Biochemist: The target is PTS lactose/cellobiose transporter subunit IIA from Erysipelotrichales.

Target sequence: MEQSEAVCFQMIASIGEATACYMEALETAKNGDFVKAGLLIQQGEQNALSCHREHATLLSAMANHEKIEISLLLMHAEDQMMNGEMIKLMVKELIEVYQTIKA

Starting nanobody, numbered sequentially: QVQLVESGGGLVQVGGSLRLSCVVSGSSINLYPMGWYRQAPGKRREMVADIYDSGVTEYAGSVKGRFTISRDNAKKTSYLQMNNVKPEDTGVYYCRLLDSGDYWGQGTQVTVSS

All structures and binding effects here are computed predictions, not measurements.

Is the binder predicted to improve with Tyr52 to Glu?

Structural biologist: It appears not; binding worsens. In CDR2, Tyr52 packs against the target's Glu45, Ala48, Leu49 and Glu85, and hydrogen-bonds to Glu85. The variant has no reliable pose, probably because the two target glutamates repel the new charge.

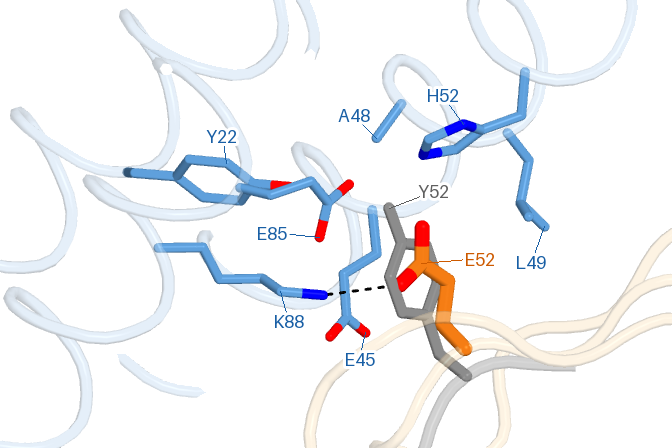
Tyr52 to Glu near the target's Glu45, Leu49 and Glu85, with the old side chain gray, the new one orange and target residues blue. In every panel, a dashed line is a polar contact in that particular model; the description keeps to bonds found in a majority of the models.

Biochemist: What is the expected outcome of Arg96 to Leu?

Structural biologist: Probably improved binding. This CDR3 position trades a hydrogen bond to the target's His55 for packing on its Leu59, which likely suits a nonpolar partner. The binder's Pro33 and Ser100 also gain contacts with target His52 and Met82, respectively. This becomes the best design so far.

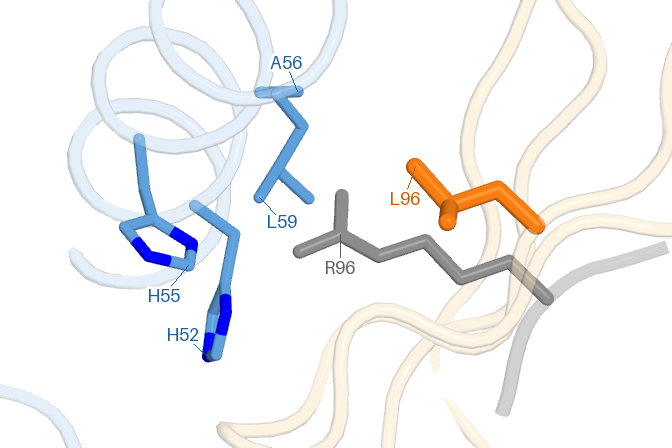
Arg96 to Leu beside the target's His55 and Leu59.

Biochemist: Say whether Ser54 to Asp should hurt or help.

Structural biologist: It should hurt badly. Ser54 in CDR2 hydrogen-bonds to the target's Glu45. Aspartate would replace that donor with a like charge, which may explain why no convincing pose emerges.

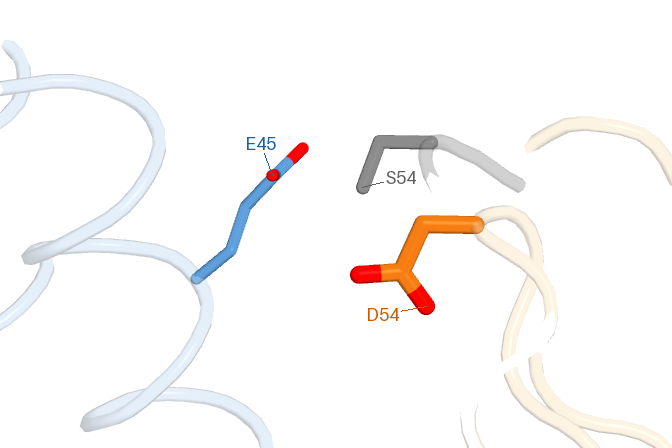
Ser54 to Asp beside the target's Glu45.

Biochemist: Does Val56 to Ile improve predicted binding?

Structural biologist: No, it appears much worse. Val56 in CDR2 rests against the target's Gln42, Glu45 and Gln46. The variant cannot be placed with confidence, suggesting little room for another carbon.

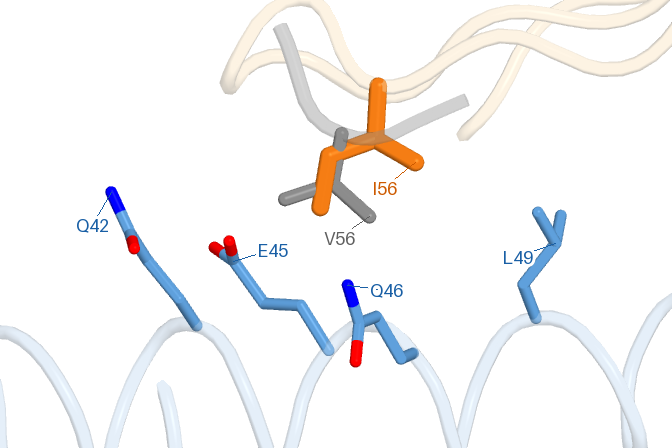
Val56 to Ile near the target's Gln42, Glu45 and Gln46.

Biochemist: What do you expect from Val56 to Ser?

Structural biologist: Probably far weaker binding, again without a dependable pose. Serine is smaller and polar, and presumably cannot reproduce valine's packing. The site seems sensitive to size in both directions.

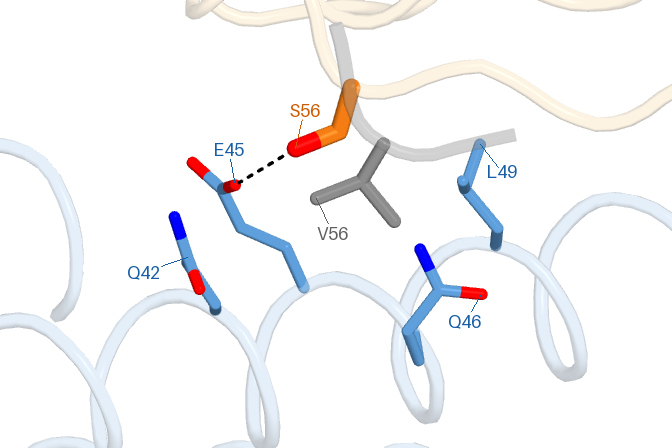
Val56 to Ser near the target's Gln42, Glu45 and Gln46.

Biochemist: Should Thr57 to Phe hurt or help?

Structural biologist: It helps in the prediction, and is carried forward. Either residue at this CDR2 position hydrogen-bonds to the target's Gln46 through its backbone, so the contacts don't explain the gain.

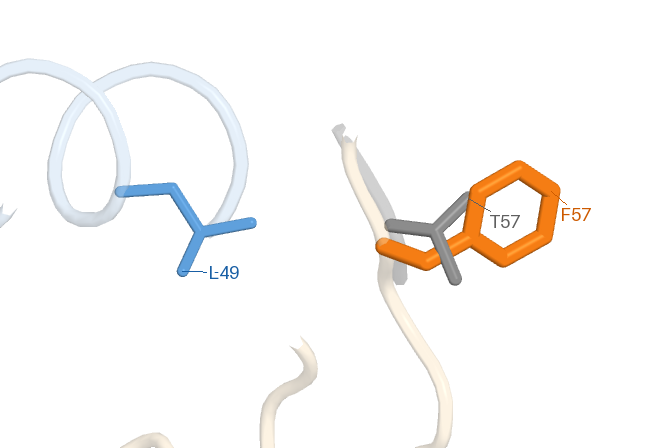
Thr57 to Phe, with the target's Leu49.

Biochemist: Is the binder expected to improve with Pro33 to Ile?

Structural biologist: It appears not; binding worsens sharply. Isoleucine keeps proline's packing on the target's Leu49 and His52, but the binder's Leu31, Tyr32 and Arg45 lose their respective contacts with target Leu89, Met82 and Ala63. Proline's rigid ring may hold CDR1 in shape.

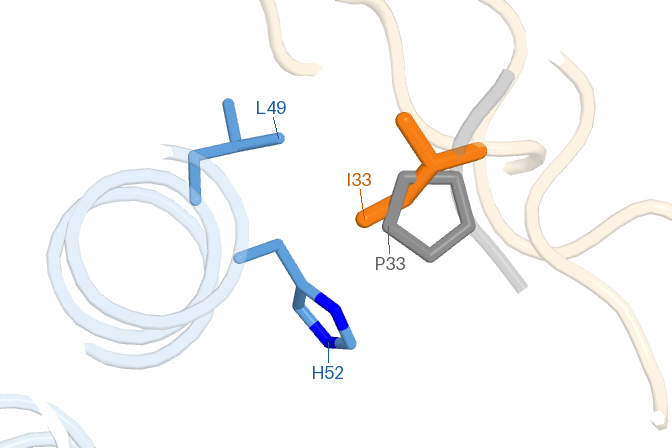
Pro33 to Ile beside the target's Leu49 and His52.

Biochemist: What is the likely outcome of Leu98 to Ile?

Structural biologist: Probably diminished binding. Both pack on the target's His52, but this CDR3 position loses its backbone hydrogen bond to that histidine, while the binder's Tyr52 gains a bond to it. Branching nearer the backbone may disturb the loop.

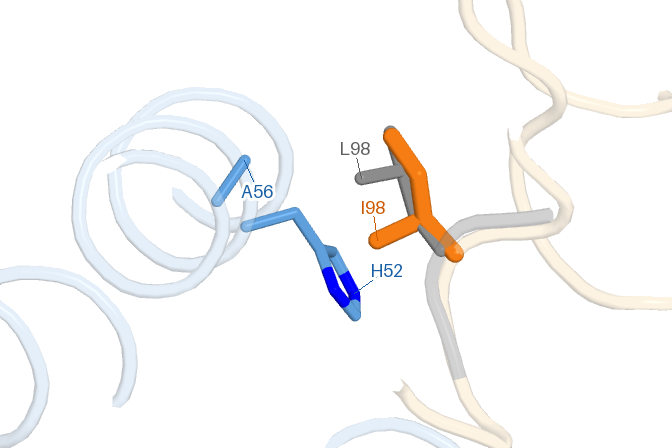
Leu98 to Ile near the target's His52 and Ala56.

Biochemist: Say whether Asp50 to Asn is predicted to hurt or help.

Structural biologist: It helps, giving a new best design so far. Asp50 in CDR2 packs on the target's Leu49, whereas asparagine only grazes Leu49 and Arg53, and the binder's Glu58 gains packing on Leu49. A neutral residue may be easier to bury beside that leucine.

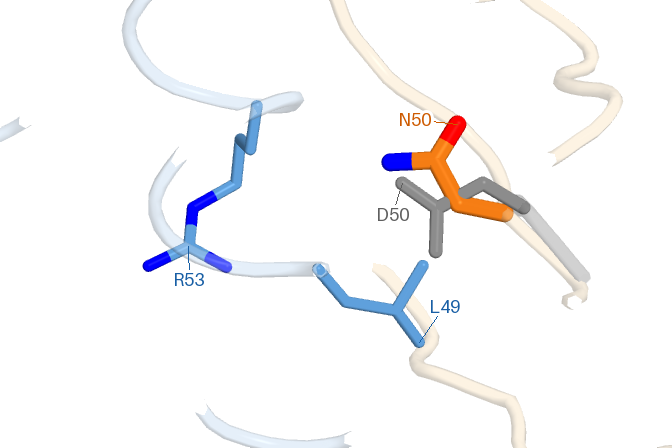
Asp50 to Asn near the target's Leu49 and Arg53.

Biochemist: Does Leu96 to Tyr improve modelled binding?

Structural biologist: It appears not; binding is far worse, with no trustworthy pose. Leucine packs on the target's Leu59, and tyrosine, like the original arginine, may be too large or polar there.

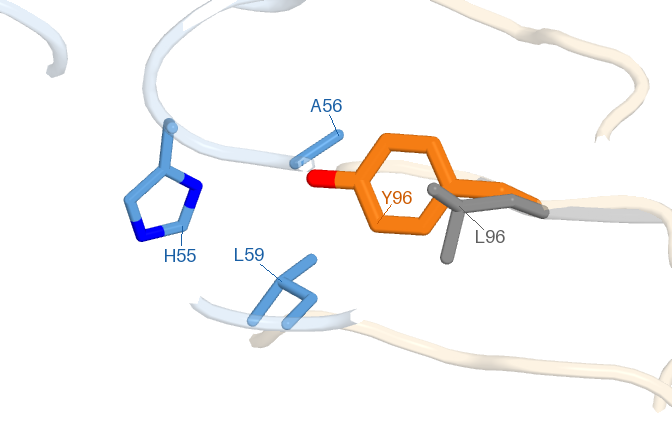
Leu96 to Tyr, overlaid on the earlier pose, near the target's His55 and Leu59.

Biochemist: What do you expect from Pro33 to Ile now that the binder has Asn50?

Structural biologist: Probably much weaker binding again. This time the pose shifts, and position 33 loses steady contact with the target's Leu49 and His52. The binder's Tyr32 leaves target Glu85, and its Arg45 leaves target Ser60 and Ala63. That strengthens the case for proline shaping the loop.

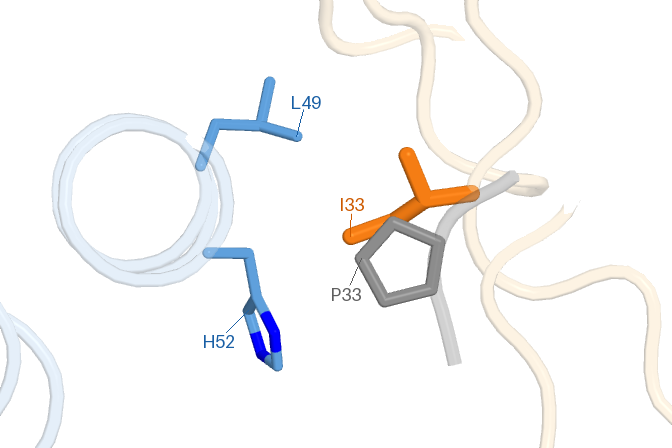
Pro33 to Ile, with the target's Leu49 and His52.

Biochemist: Should reverting Phe57 to Thr hurt or help?

Structural biologist: Neither, by prediction. The backbone hydrogen bond to the target's Gln46 persists. Phe57 stays, though its earlier advantage is not evident alongside Asn50.

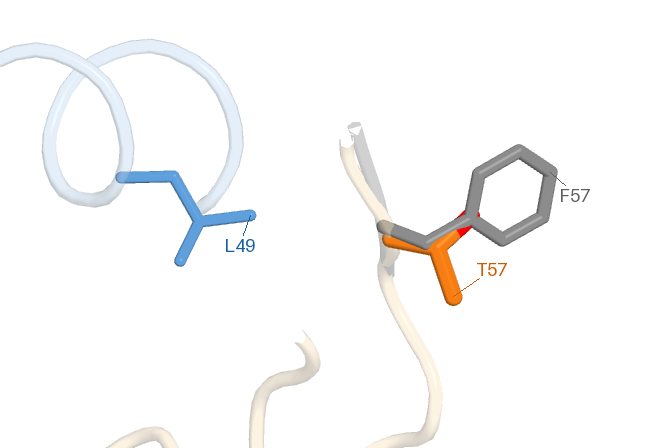
Phe57 to Thr, with the target's Leu49.

Biochemist: Is predicted binding improved by Tyr52 to Asn?

Structural biologist: It appears not; little changes overall, so tyrosine stays. Asparagine gives up the ring's packing and bond to the target's Glu85, but hydrogen-bonds to its Glu45. The binder's Asn50 gains packing on target Leu49, and its Ser54 bonds to target Lys92, while its Met47, Val56 and Phe57 each lose a contact. The ring seems replaceable, which points to charge as glutamate's problem here.

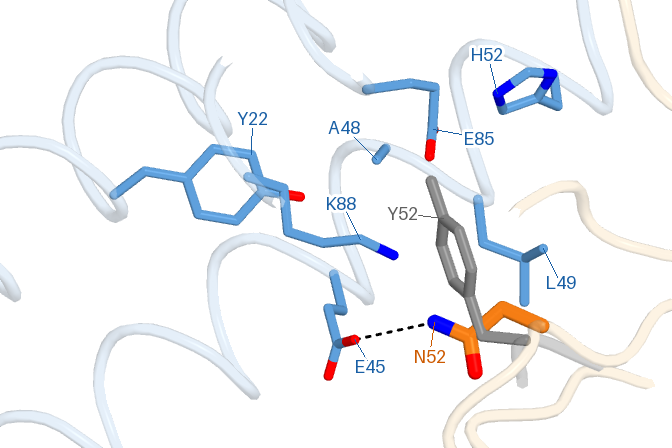
Tyr52 to Asn near the target's Glu45, Leu49 and Glu85.

Biochemist: What is the expected outcome of Ile29 to Val?

Structural biologist: Probably greatly diminished binding, with no reliable pose. Ile29 has no steady contact with the target, so the interface offers no explanation. It may support CDR1 from within.

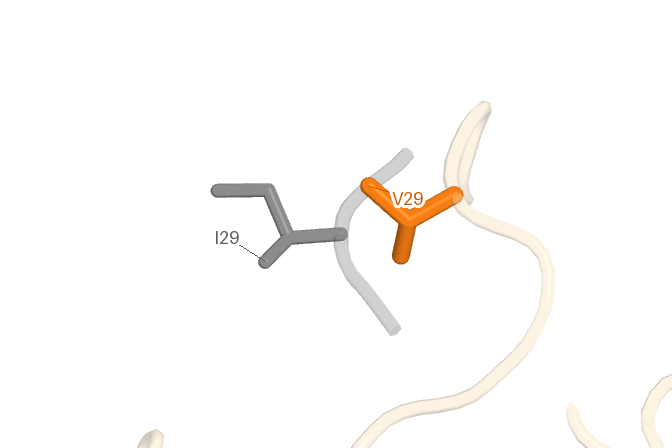
Ile29 to Val, overlaid on the earlier pose, with no target residue close enough to draw.

Biochemist: Say whether Leu31 to Phe should hurt or help.

Structural biologist: Neither, in the model. Both side chains pack on the target's Leu89, though the binder's neighbouring Tyr32 loses contact with target Glu85. This CDR1 position seems to accept either hydrophobic residue, and leucine is retained.

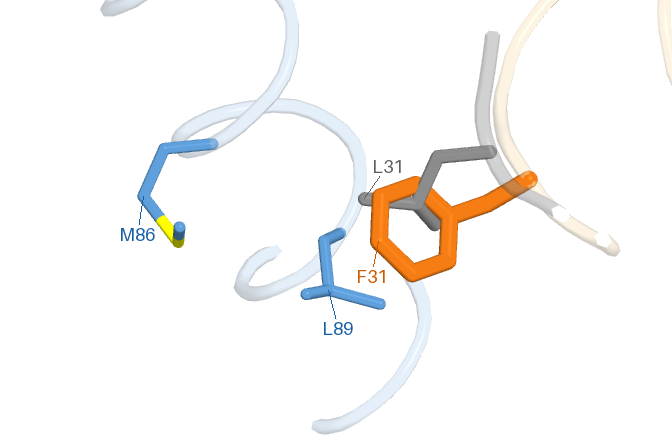
Leu31 to Phe beside the target's Met86 and Leu89.

Biochemist: Is the binder predicted to improve with Glu58 to Gln?

Structural biologist: It appears not; binding worsens greatly, and the pose becomes uncertain. Glu58 in CDR2 packs on the target's Leu49 and Arg53 and forms a salt bridge with that arginine. Glutamine has nearly the same shape, so the missing charge is the likely cause.

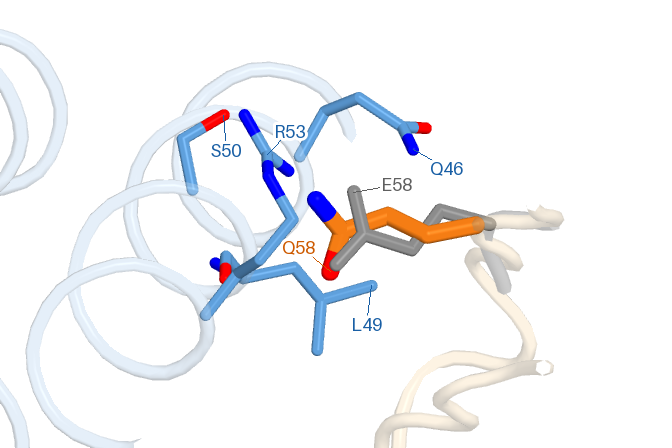
Glu58 to Gln, overlaid on the earlier pose, near the target's Leu49 and Arg53.

Biochemist: What do you expect from Tyr32 to Leu?

Structural biologist: Probably far weaker binding. Tyr32 in CDR1 lies against the target's Met82 and Glu85, and the variant finds no convincing pose. Leucine may lack the reach and flat face to cover both.

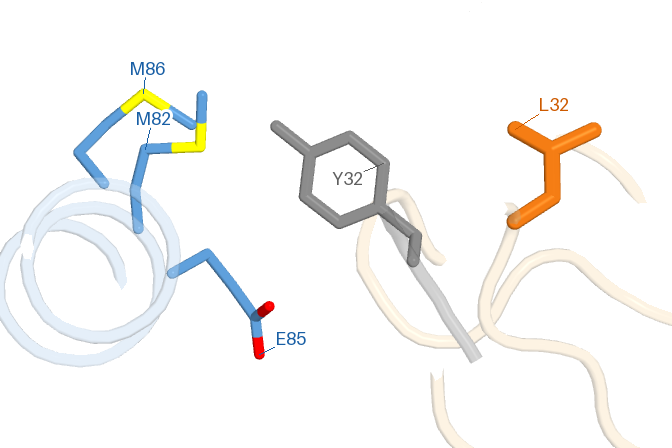
Tyr32 to Leu, overlaid on the earlier pose, near the target's Met82 and Glu85.

Biochemist: Which design is best overall, and what does this target want?

Structural biologist: The best carries Arg96 to Leu, Thr57 to Phe and Asp50 to Asn. It has a confidently modelled interface and is predicted to bind far better than the start.

Final sequence: QVQLVESGGGLVQVGGSLRLSCVVSGSSINLYPMGWYRQAPGKRREMVANIYDSGVFEYAGSVKGRFTISRDNAKKTSYLQMNNVKPEDTGVYYCLLLDSGDYWGQGTQVTVSS

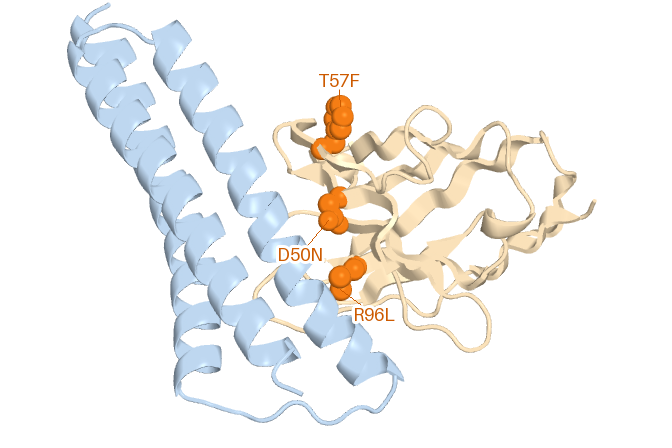
The final complex, with the target pale blue, the binder pale orange and the mutated side chains as orange spheres.

Structural biologist: The predictions favor closely fitting side chains against the target's helices. In CDR3, that means Leu96 on target Leu59 and Leu98 on target His52. In CDR1, it means rigid Pro33 on target Leu49 and His52, aromatic Tyr32 on target Met82 and Glu85, and leucine or phenylalanine at 31 on target Leu89, with Ile29 left intact.

In CDR2, they favor compact Val56, neutral Asn50, and a negative charge at 58 facing target Arg53. Positions 52 and 54 suit neutral hydrogen-bond donors near target Glu45 and Glu85, while 57 binds through its backbone and tolerates either residue tried. Framework residues contribute too, including Arg44 with a salt bridge to target Glu66, but no variant tests them.

The predictions argue against acidic residues at the binder's 52 and 54, arginine or tyrosine at 96, and neutralizing Glu58. Even conservative mutations at 29, 56 and 98 weaken modelled binding.